# Redesigning a nanobody against a HicB family antitoxin

The target is a bacterial HicB family antitoxin from a type II toxin-antitoxin system.

Target sequence: MTTKSRPKSLRLTAEVWKEGSMYTAYCRELDLASCGRTIEEAWNNLREVFQIFLKETSQKGTLKELLAEAGLMDQGDRIGRPEHFIGHLELPLPS

Starting nanobody, numbered sequentially along the chain: QVQLVESGGGLVQPGRSLRLSCAASGYSISFLAMAWYRQAPGKQRELVASIFGNGNTNYADSVKGRFTISRDNGKNTVYLQMNSLKPEDTAVYYCNVRFHDYWGQGTQVTVSS

Predicted complex (target, then binder):
């Protein structure tokens, strides 16, 4: 008996910025966030939010539907947003 | 359809306390970053406090130690406990789902002698 290949991971994007004395970490795909006193702390706290989200939505049987609604698709070894490119544009300000 | 309804505002003397509530309906806020903002007349709207899906919080320096944000996921409600109120806390207070342009109508807090 062999199970079909299943995605082994969920790929998400996160951005982190400073707000006052704290850093905020945010994932746009799932609209989840957290904060921390350092970039690393904010990042790890966001990971904790993901873990809570995955556990509770899996237990409720809603996880697959929520991921699909967020545009996260099976891409072989992972579930993620297809053809997703992130970059920065730098434009001069008008005088 | 998501609706946010703030309540608990009023006129109070300096040094007193108020507790604001924000009841959400039409959508679960259990994992979402929620926030309270305030806006005084002629001022920009400012972030007062945030609460995140894992229970972490962040506060503006002007309210740290006096205000406490909390959440009751069973009631789909966010609270702002405001202690040791000062006249400069006078503003309309708004509940908001962070990173979204969705706001309640606001509740007035007035702190004066």
């Amino acid at each position: 008996m062999t199970t079909k290949s299943r995605p082994k991971s969920l790929r998400l994007t996160a951005e982190v910025w400073k707000e006052g004395s704290m850093y905020t970490a945010y994932c746009r795909e799932l609209d989840l966030a957290s904060c921390g006193r350092t970039i690393e702390e904010a990042w790890n706290n966001l990971r904790e939010v993901f873990q809570i989200f995955l556990k509770e939505t899996s237990q409720k049987g809603t996880l697959k539907e929520l991921l699909a609604e967020a545009g996260l698709m099976d891409q072989g070894d992972r579930i993620g947003r297809p053809e997703h490119f992130i970059g920065h544009l730098e434009l001069p300000l008008p005088s | 359809q998501v609706q946010l309804v703030e309540s608990g505002g009023g006129l109070v003397q300096p040094g007193r306390s108020l507790r604001l509530s924000c009841a959400a309906s039409g959508y679960s806020i259990s994992f979402l970053a929620m926030a309270w903002y305030r806006q005084a007349p002629g001022k920009q709207r400012e972030l007062v406090a945030s609460i995140f899906g894992n229970g972490n919080t962040n506060y503006a320096d002007s309210v740290k130690g006096r205000f406490t944000i909390s959440r009751d996921n069973g009631k789909n409600t966010v609270y702002l406990q405001m202690n040791s109120l000062k006249p400069e806390d006078t503003a309309v207070y708004y509940c908001n789902v962070r990173f979204h342009d969705y706001w309640g109508q606001g509740t007035q807090v007035t702190v004066s002698s």

Every structure and binding outcome here is a computed prediction, not a measurement.

## CDR1 and CDR2 along the target's strands and helix

In this binder, Leu32Lys is predicted to boost binding greatly. The CDR1 leucine packs against the target's Asp31, a greasy group beside a charged one. Lysine forms a salt bridge with that aspartate and hydrogen-bonds to the backbone of target Leu30 and Asp31, while binder Tyr27 gains its own hydrogen bond to Asp31. Giving the acid a complementary partner probably explains the gain. This candidate becomes the incumbent, the design to which new mutations are added.

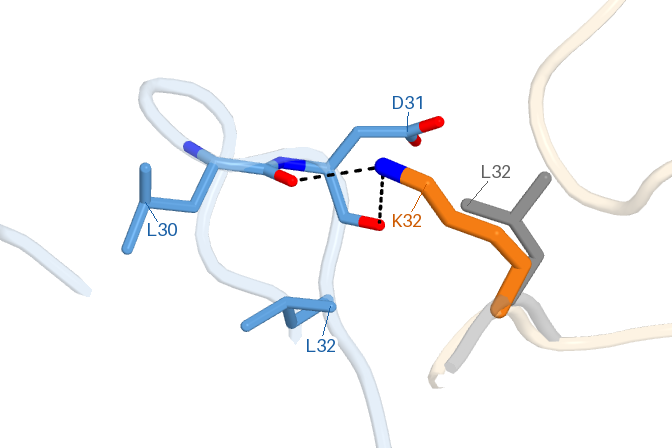
Leu32Lys beside target Leu30, Asp31 and Leu32, with the old side chain in gray, the new one in orange and target residues in blue. The close-ups each come from a single predicted structure, whose polar contacts are dashed; some don't hold up in repeat predictions, and the text doesn't count them.

The next candidate, Asn54Leu in CDR2, yields predicted affinity on a par with the incumbent's. Asparagine hydrogen-bonds to target Ser34 and Glu48 and rests against Glu48 and Val49 on the helix. Leucine gives up those bonds but extends the packing to Ile52, and binder Asn56 picks up a bond to Ser34. The exchange seems to balance out, and Asn54 stays.

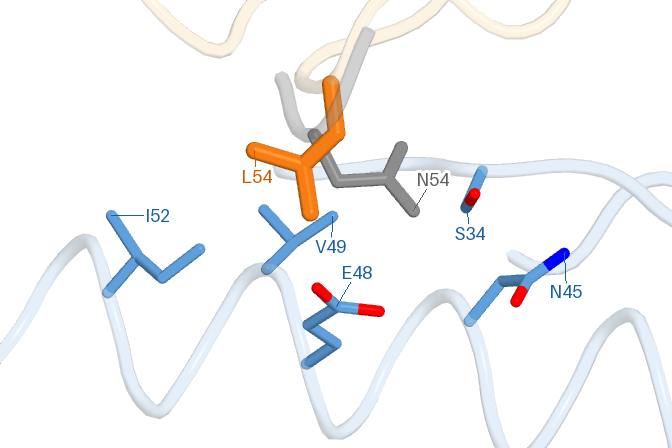
Asn54Leu with target Ser34, Asn45, Glu48, Val49 and Ile52.

Phe52Thr makes the modeled binder stick to the target far less tightly. The CDR2 phenylalanine lies across target Ala33, Ser34 and Cys35, a strand segment whose small side chains suit a broad, flat ring. Short, branched threonine probably cannot cover that surface, though no reliable bound arrangement emerges to confirm this. Phe52 is retained.

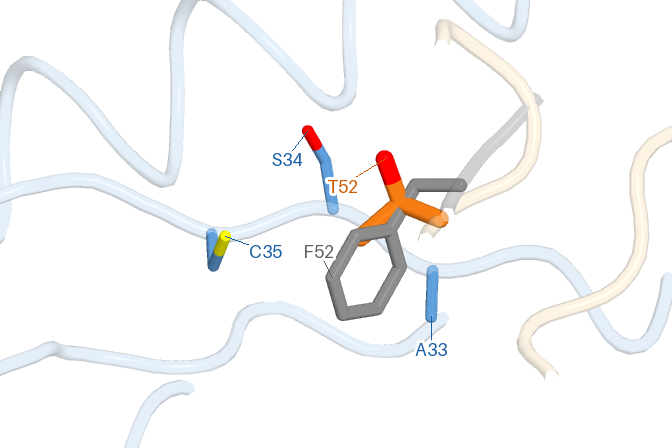
Phe52Thr with target Ala33, Ser34 and Cys35.

## CDR3 and the surface around target Glu19

Once Phe99Tyr is introduced, the predicted interaction weakens. This CDR3 ring nestles against target Trp17, Tyr26 and Ala33. Tyrosine keeps those contacts and adds hydrogen bonds to target Glu19 and Thr24, but CDR2 pays a price: Asn54 loses its bond to target Ser34, Asn56 its bond to the Cys35 backbone, and Asn58 its contact with Met22. Accommodating the hydroxyl may shift the binder, so that a local gain becomes a net loss. Phe99 stays.

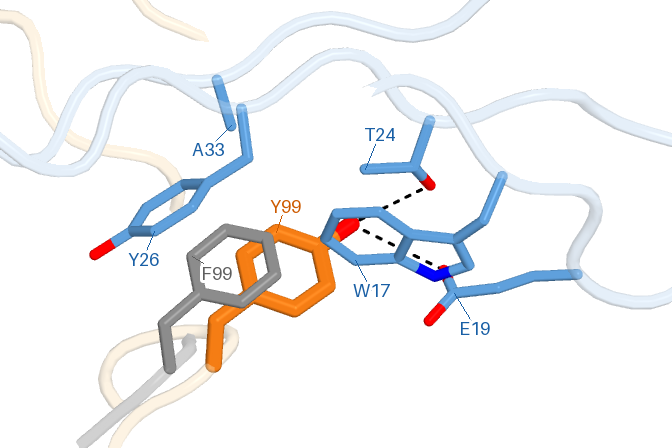
Phe99Tyr with target Trp17, Glu19, Thr24, Tyr26 and Ala33.

When Arg98Leu is modeled, the complex is destabilized. The CDR3 arginine forms a salt bridge with target Glu19, whereas the shorter, uncharged leucine finds no lasting partner. The bonds from binder Asn54 to target Ser34 and from binder Asn56 to the Cys35 backbone also disappear. The charge pair appears to help seat the binder, and the incumbent keeps it.

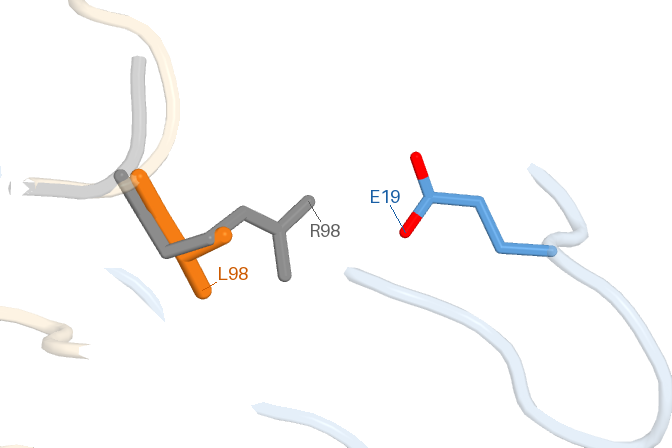
Arg98Leu with target Glu19.

Set against the incumbent, Asn58Phe shows inferior predicted binding. Both side chains at this CDR2 position touch target Met22. Although aromatic rings often pair well with methionine, this one gains no further partner, and binder Asn56 loses its bond to the target's Cys35 backbone. The extra bulk may disturb the loop, and the mutation is dropped.

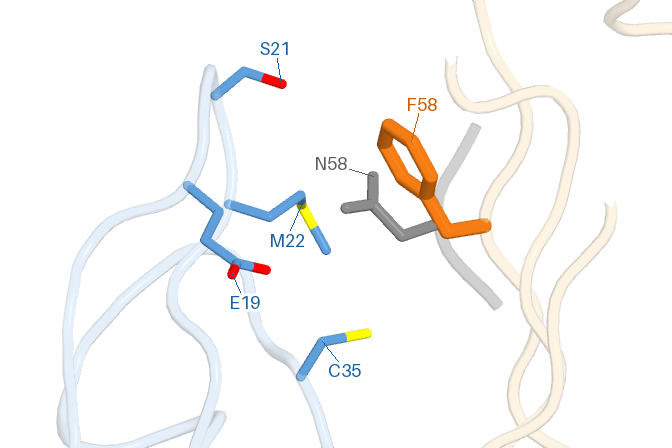
Asn58Phe with target Glu19, Ser21, Met22 and Cys35.

## Small and aromatic side chains in CDR1 and CDR2

Ala33Tyr in CDR1 sharply reduces predicted binding. The binder's alanine only grazes the target's own Ala33, which might look like an invitation to fill a gap. With tyrosine, however, the complex cannot be modeled with confidence. There is probably too little room for a ring, so alanine remains.

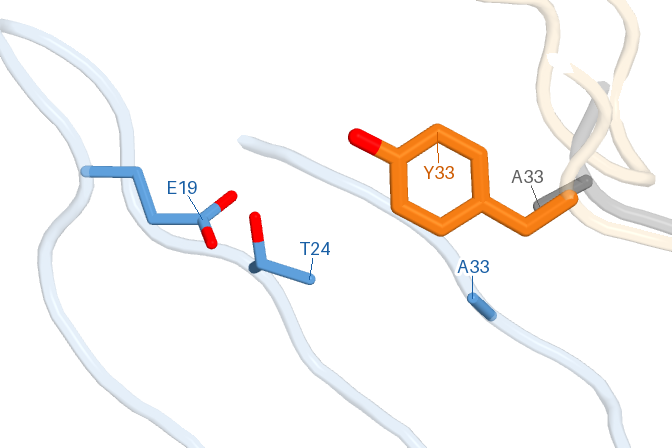
Binder mutation Ala33Tyr with target Glu19, Thr24 and Ala33.

Gly53Asn in CDR2 brings a loss of predicted affinity. Glycine brushes target Ala33, Val49 and Ile52, all nonpolar. Asparagine packs against Val49 but finds no hydrogen-bond partner on the target, and burying an unpaired amide is generally costly. Binder Phe52 gains contact with target Thr24, while binder Lys32 loses both its bonds to the target backbone. The incumbent stands.

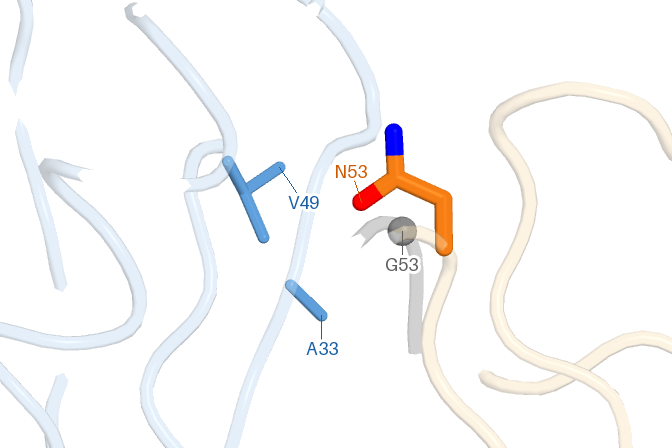
Gly53Asn with target Ala33 and Val49.

Put simply, Phe31Gly is expected to loosen the binder's grip. The CDR1 phenylalanine lies against Ile52, Phe53, Glu56 and Thr57 on the target's helix. Glycine, with no side chain, makes only glancing contact with target Leu32 and Val49. Lost hydrophobic packing is the likely cause, and Phe31 is kept.

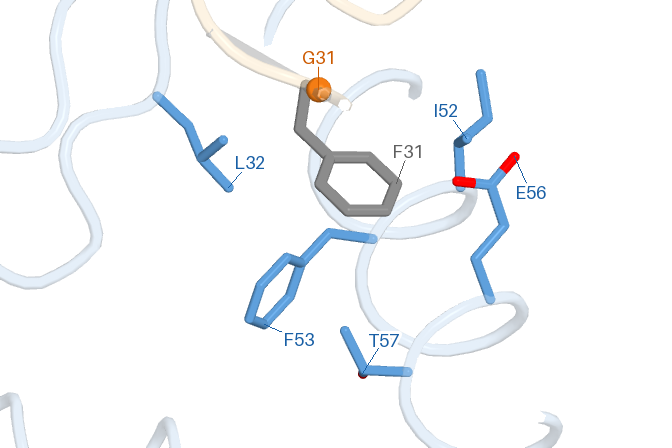
Phe31Gly with target Leu32, Ile52, Phe53, Glu56 and Thr57.

## Around target Asp31

With Tyr27Arg in CDR1, the modeled interaction weakens. Tyrosine hydrogen-bonds to target Asp31, and arginine might seem an even better partner for an acid. Yet it makes no persistent contact with the target, and binder Lys32 loses its bond to the Asp31 backbone. A second positive charge may be unhelpful where lysine already pairs with the aspartate. Tyr27 remains.

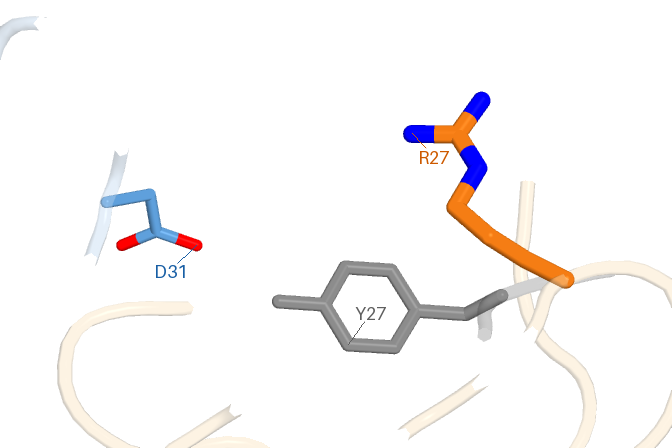
Tyr27Arg with target Asp31.

When Tyr27Met is modeled instead, the complex is essentially unaffected. Methionine also gives up the bond to target Asp31 without replacing it. Binder Lys32 loses both backbone bonds, and binder Phe31 slips off target Thr57. These hydrogen bonds therefore look dispensable, which suggests that arginine's penalty comes from something else, perhaps its charge. With nothing gained, the incumbent is unchanged.

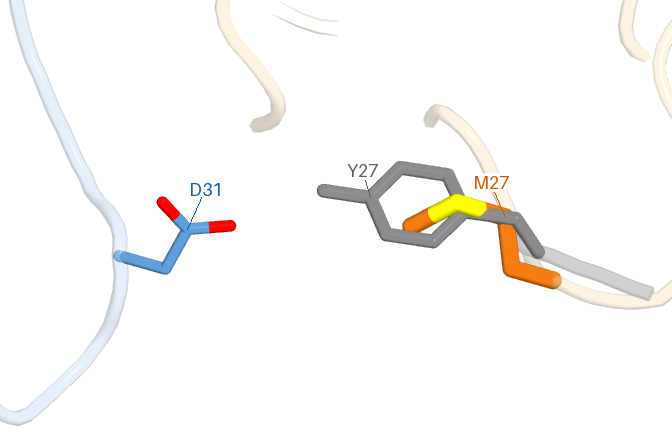
Tyr27Met with target Asp31.

The His100Tyr candidate is predicted to bind less well than the incumbent. The CDR3 histidine both packs against target Asp31 and hydrogen-bonds to it. Tyrosine preserves only the packing, presumably because its hydroxyl sits too far out to stand in for the ring nitrogen. It is not adopted.

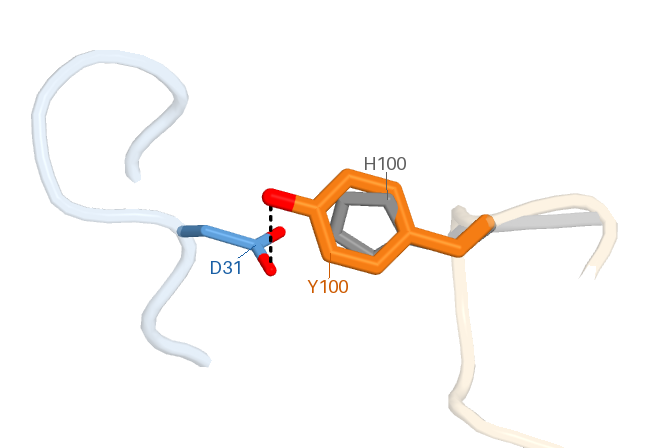
His100Tyr with target Asp31.

In this binder, His100Phe reduces predicted binding severely. Phenylalanine likewise touches target Asp31 without bonding to it. In addition, binder Lys32 loses its salt bridge and backbone bond to Asp31, and binder Asn54 its bond to target Ser34. A wholly nonpolar ring seems to disrupt the network around the acid, which could explain why it fares worse than tyrosine. His100 stays.

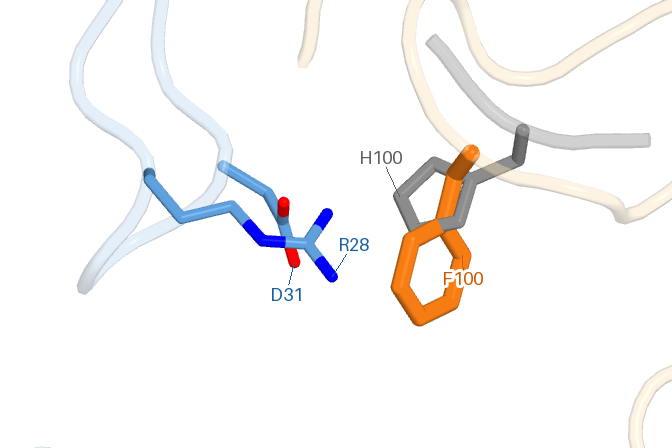
His100Phe with target Arg28 and Asp31.

## CDR2 between target Val49 and Met22

Gly53Pro produces a gain in predicted affinity. Where glycine only skims the surface, proline packs against target Val49. Binder Phe52 reaches target Thr24, and binder Asn56 bonds to Ser34 and Asn45. The Tyr27 bond to target Asp31, the Lys32 bond to the Leu30 backbone and the Phe31 contact with Thr57 are lost.

Asparagine also reaches Val49 from this position, so that contact alone cannot explain the improvement. Proline probably helps by being nonpolar and by stiffening the loop in a suitable shape. Leu32Lys/Gly53Pro is the new incumbent.

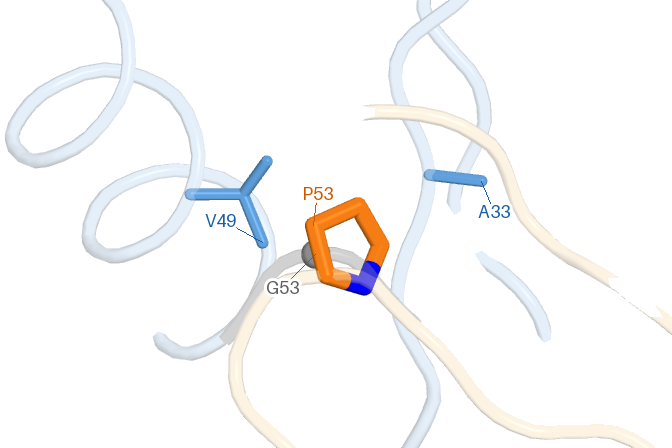
Gly53Pro with target Ala33 and Val49.

Asn56Tyr leaves the binder predicted to stick about as tightly as before. The CDR2 asparagine hydrogen-bonds to target Ser34 and Asn45. Tyrosine drops the Ser34 bond but both bonds to and packs against Asn45, whose backbone also gains a bond from binder Asn54. This looks like an even trade, and Asn56 is retained.

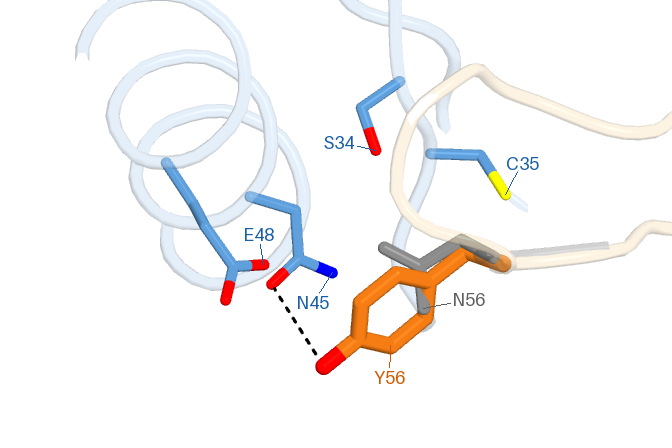
Asn56Tyr with target Ser34, Cys35, Asn45 and Glu48.

Once Asn58Glu is introduced, the predicted interaction weakens greatly. Glutamate still touches target Met22, but it places a negative charge close to target Glu19. Nearby contacts reshuffle, with binder Asn56 trading its bond to target Ser34 for one to the Cys35 backbone. Repulsion between the acids is the likeliest reason this candidate does even worse than phenylalanine did, and it is discarded.

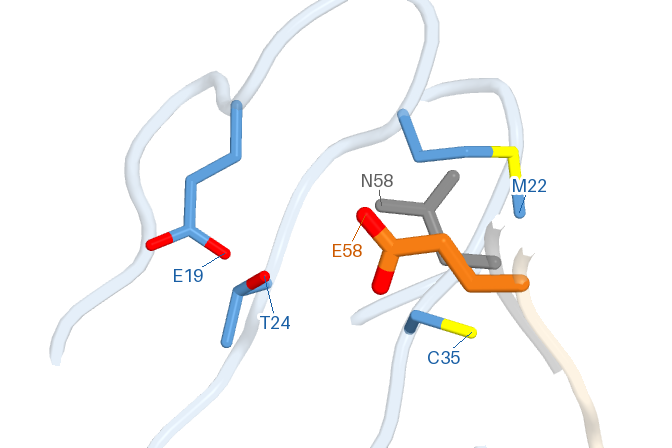
Asn58Glu with target Glu19, Met22, Thr24 and Cys35.

Modeling Pro53Asp strongly destabilizes the complex. Proline's packing against target Val49 vanishes, and aspartate makes only faint contact with Ile52. The mutation frees the backbone and puts a charge beside a nonpolar patch, both plausible costs. The results at this position fit a site that dislikes polar groups, especially charged ones. Pro53 stays.

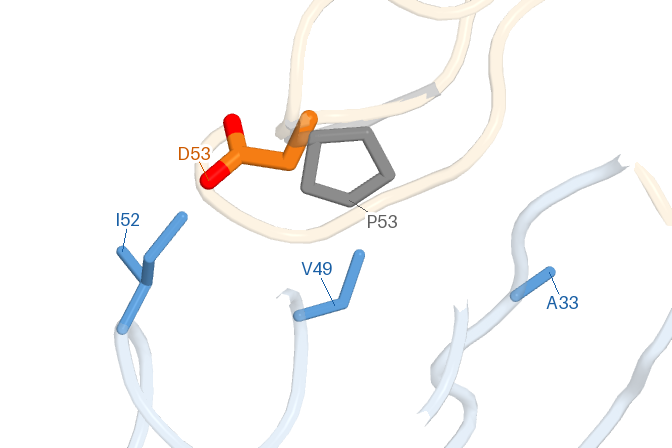
Pro53Asp with target Ala33, Val49 and Ile52.

## The flanks of CDR1

Compared with the incumbent, Ser30Arg shows superior predicted binding. Serine has no stable contact with the target, while the much longer arginine reaches Glu56 on the helix and forms a salt bridge. Unlike the arginine at position 27, this one finds an acid to pair with, and it displaces no other contact, which probably accounts for the benefit. Ser30Arg joins the incumbent.

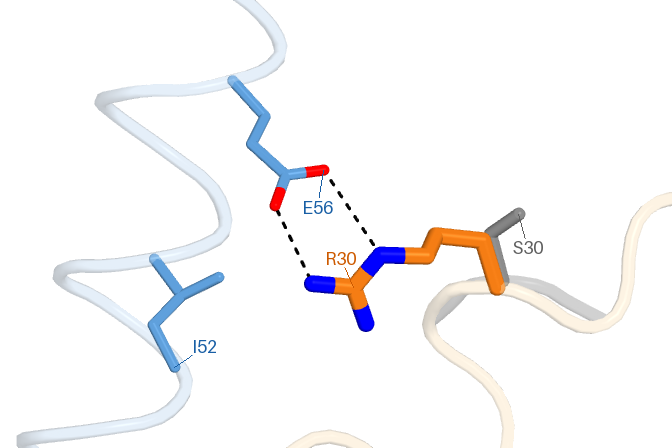
Ser30Arg with target Ile52 and Glu56.

Met34Leu does not appreciably alter predicted binding. Neither side chain at this CDR1 position engages the target, so swapping one hydrophobic residue for another has little to act on. Met34 is kept.

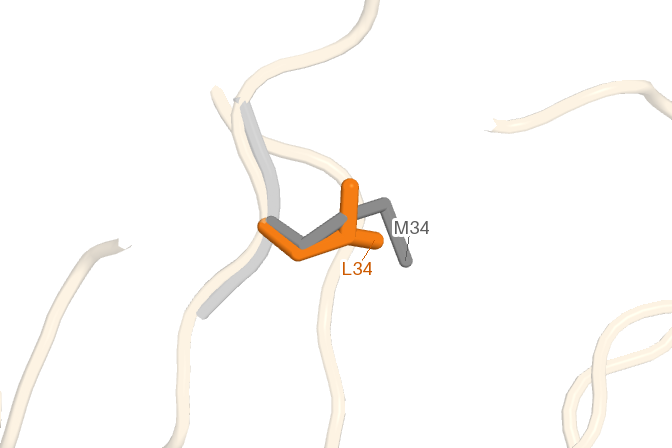
Met34Leu, with no target residue near enough to be drawn.

## What the target wants from a binder

The best design overall is Ser30Arg/Leu32Lys/Gly53Pro, predicted to bind far better than the starting nanobody through a confidently modeled interface.

Final sequence: QVQLVESGGGLVQPGRSLRLSCAASGYSIRFKAMAWYRQAPGKQRELVASIFPNGNTNYADSVKGRFTISRDNGKNTVYLQMNSLKPEDTAVYYCNVRFHDYWGQGTQVTVSS

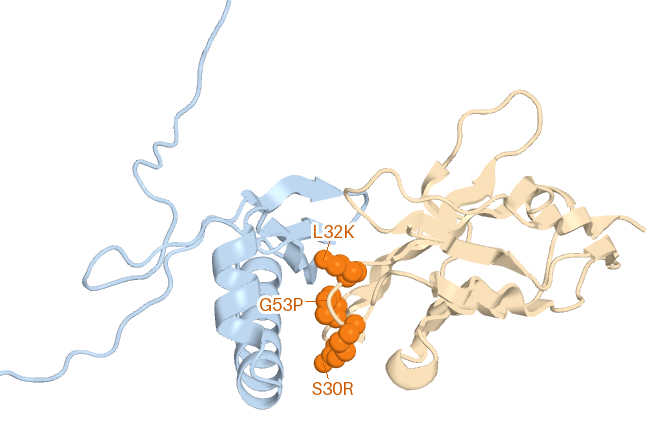
The final complex, with the target in pale blue, the binder in pale orange and the side chains of Ser30Arg/Leu32Lys/Gly53Pro as orange spheres.

The predictions favor a positive partner for each of three target acids: binder Arg30 for Glu56, Lys32 for Asp31 and Arg98 for Glu19. Beside Asp31, they also favor histidine at binder position 100, which supplies a hydrogen bond that the larger rings do not.

They favor phenylalanine at three binder positions. Phe31 covers the target's helix around Ile52 and Phe53, Phe52 lies over the strand from Ala33 to Cys35, and Phe99 meets Trp17 and Tyr26. Compact residues suit the tighter spots, with alanine at binder position 33, nonpolar proline at 53 against target Val49, and neutral asparagine at 58 by target Met22. There is more freedom at binder positions 27, 34, 54 and 56, each of which accepts a substitution with little predicted effect.

The models argue against shrinking Phe31 or Phe52, adding bulk at 33 or 58, placing polar groups at 53 and bringing an acid near target Glu19. They also caution against an unpaired arginine at 27 and a hydroxyl at 99, where new hydrogen bonds come at the expense of contacts elsewhere.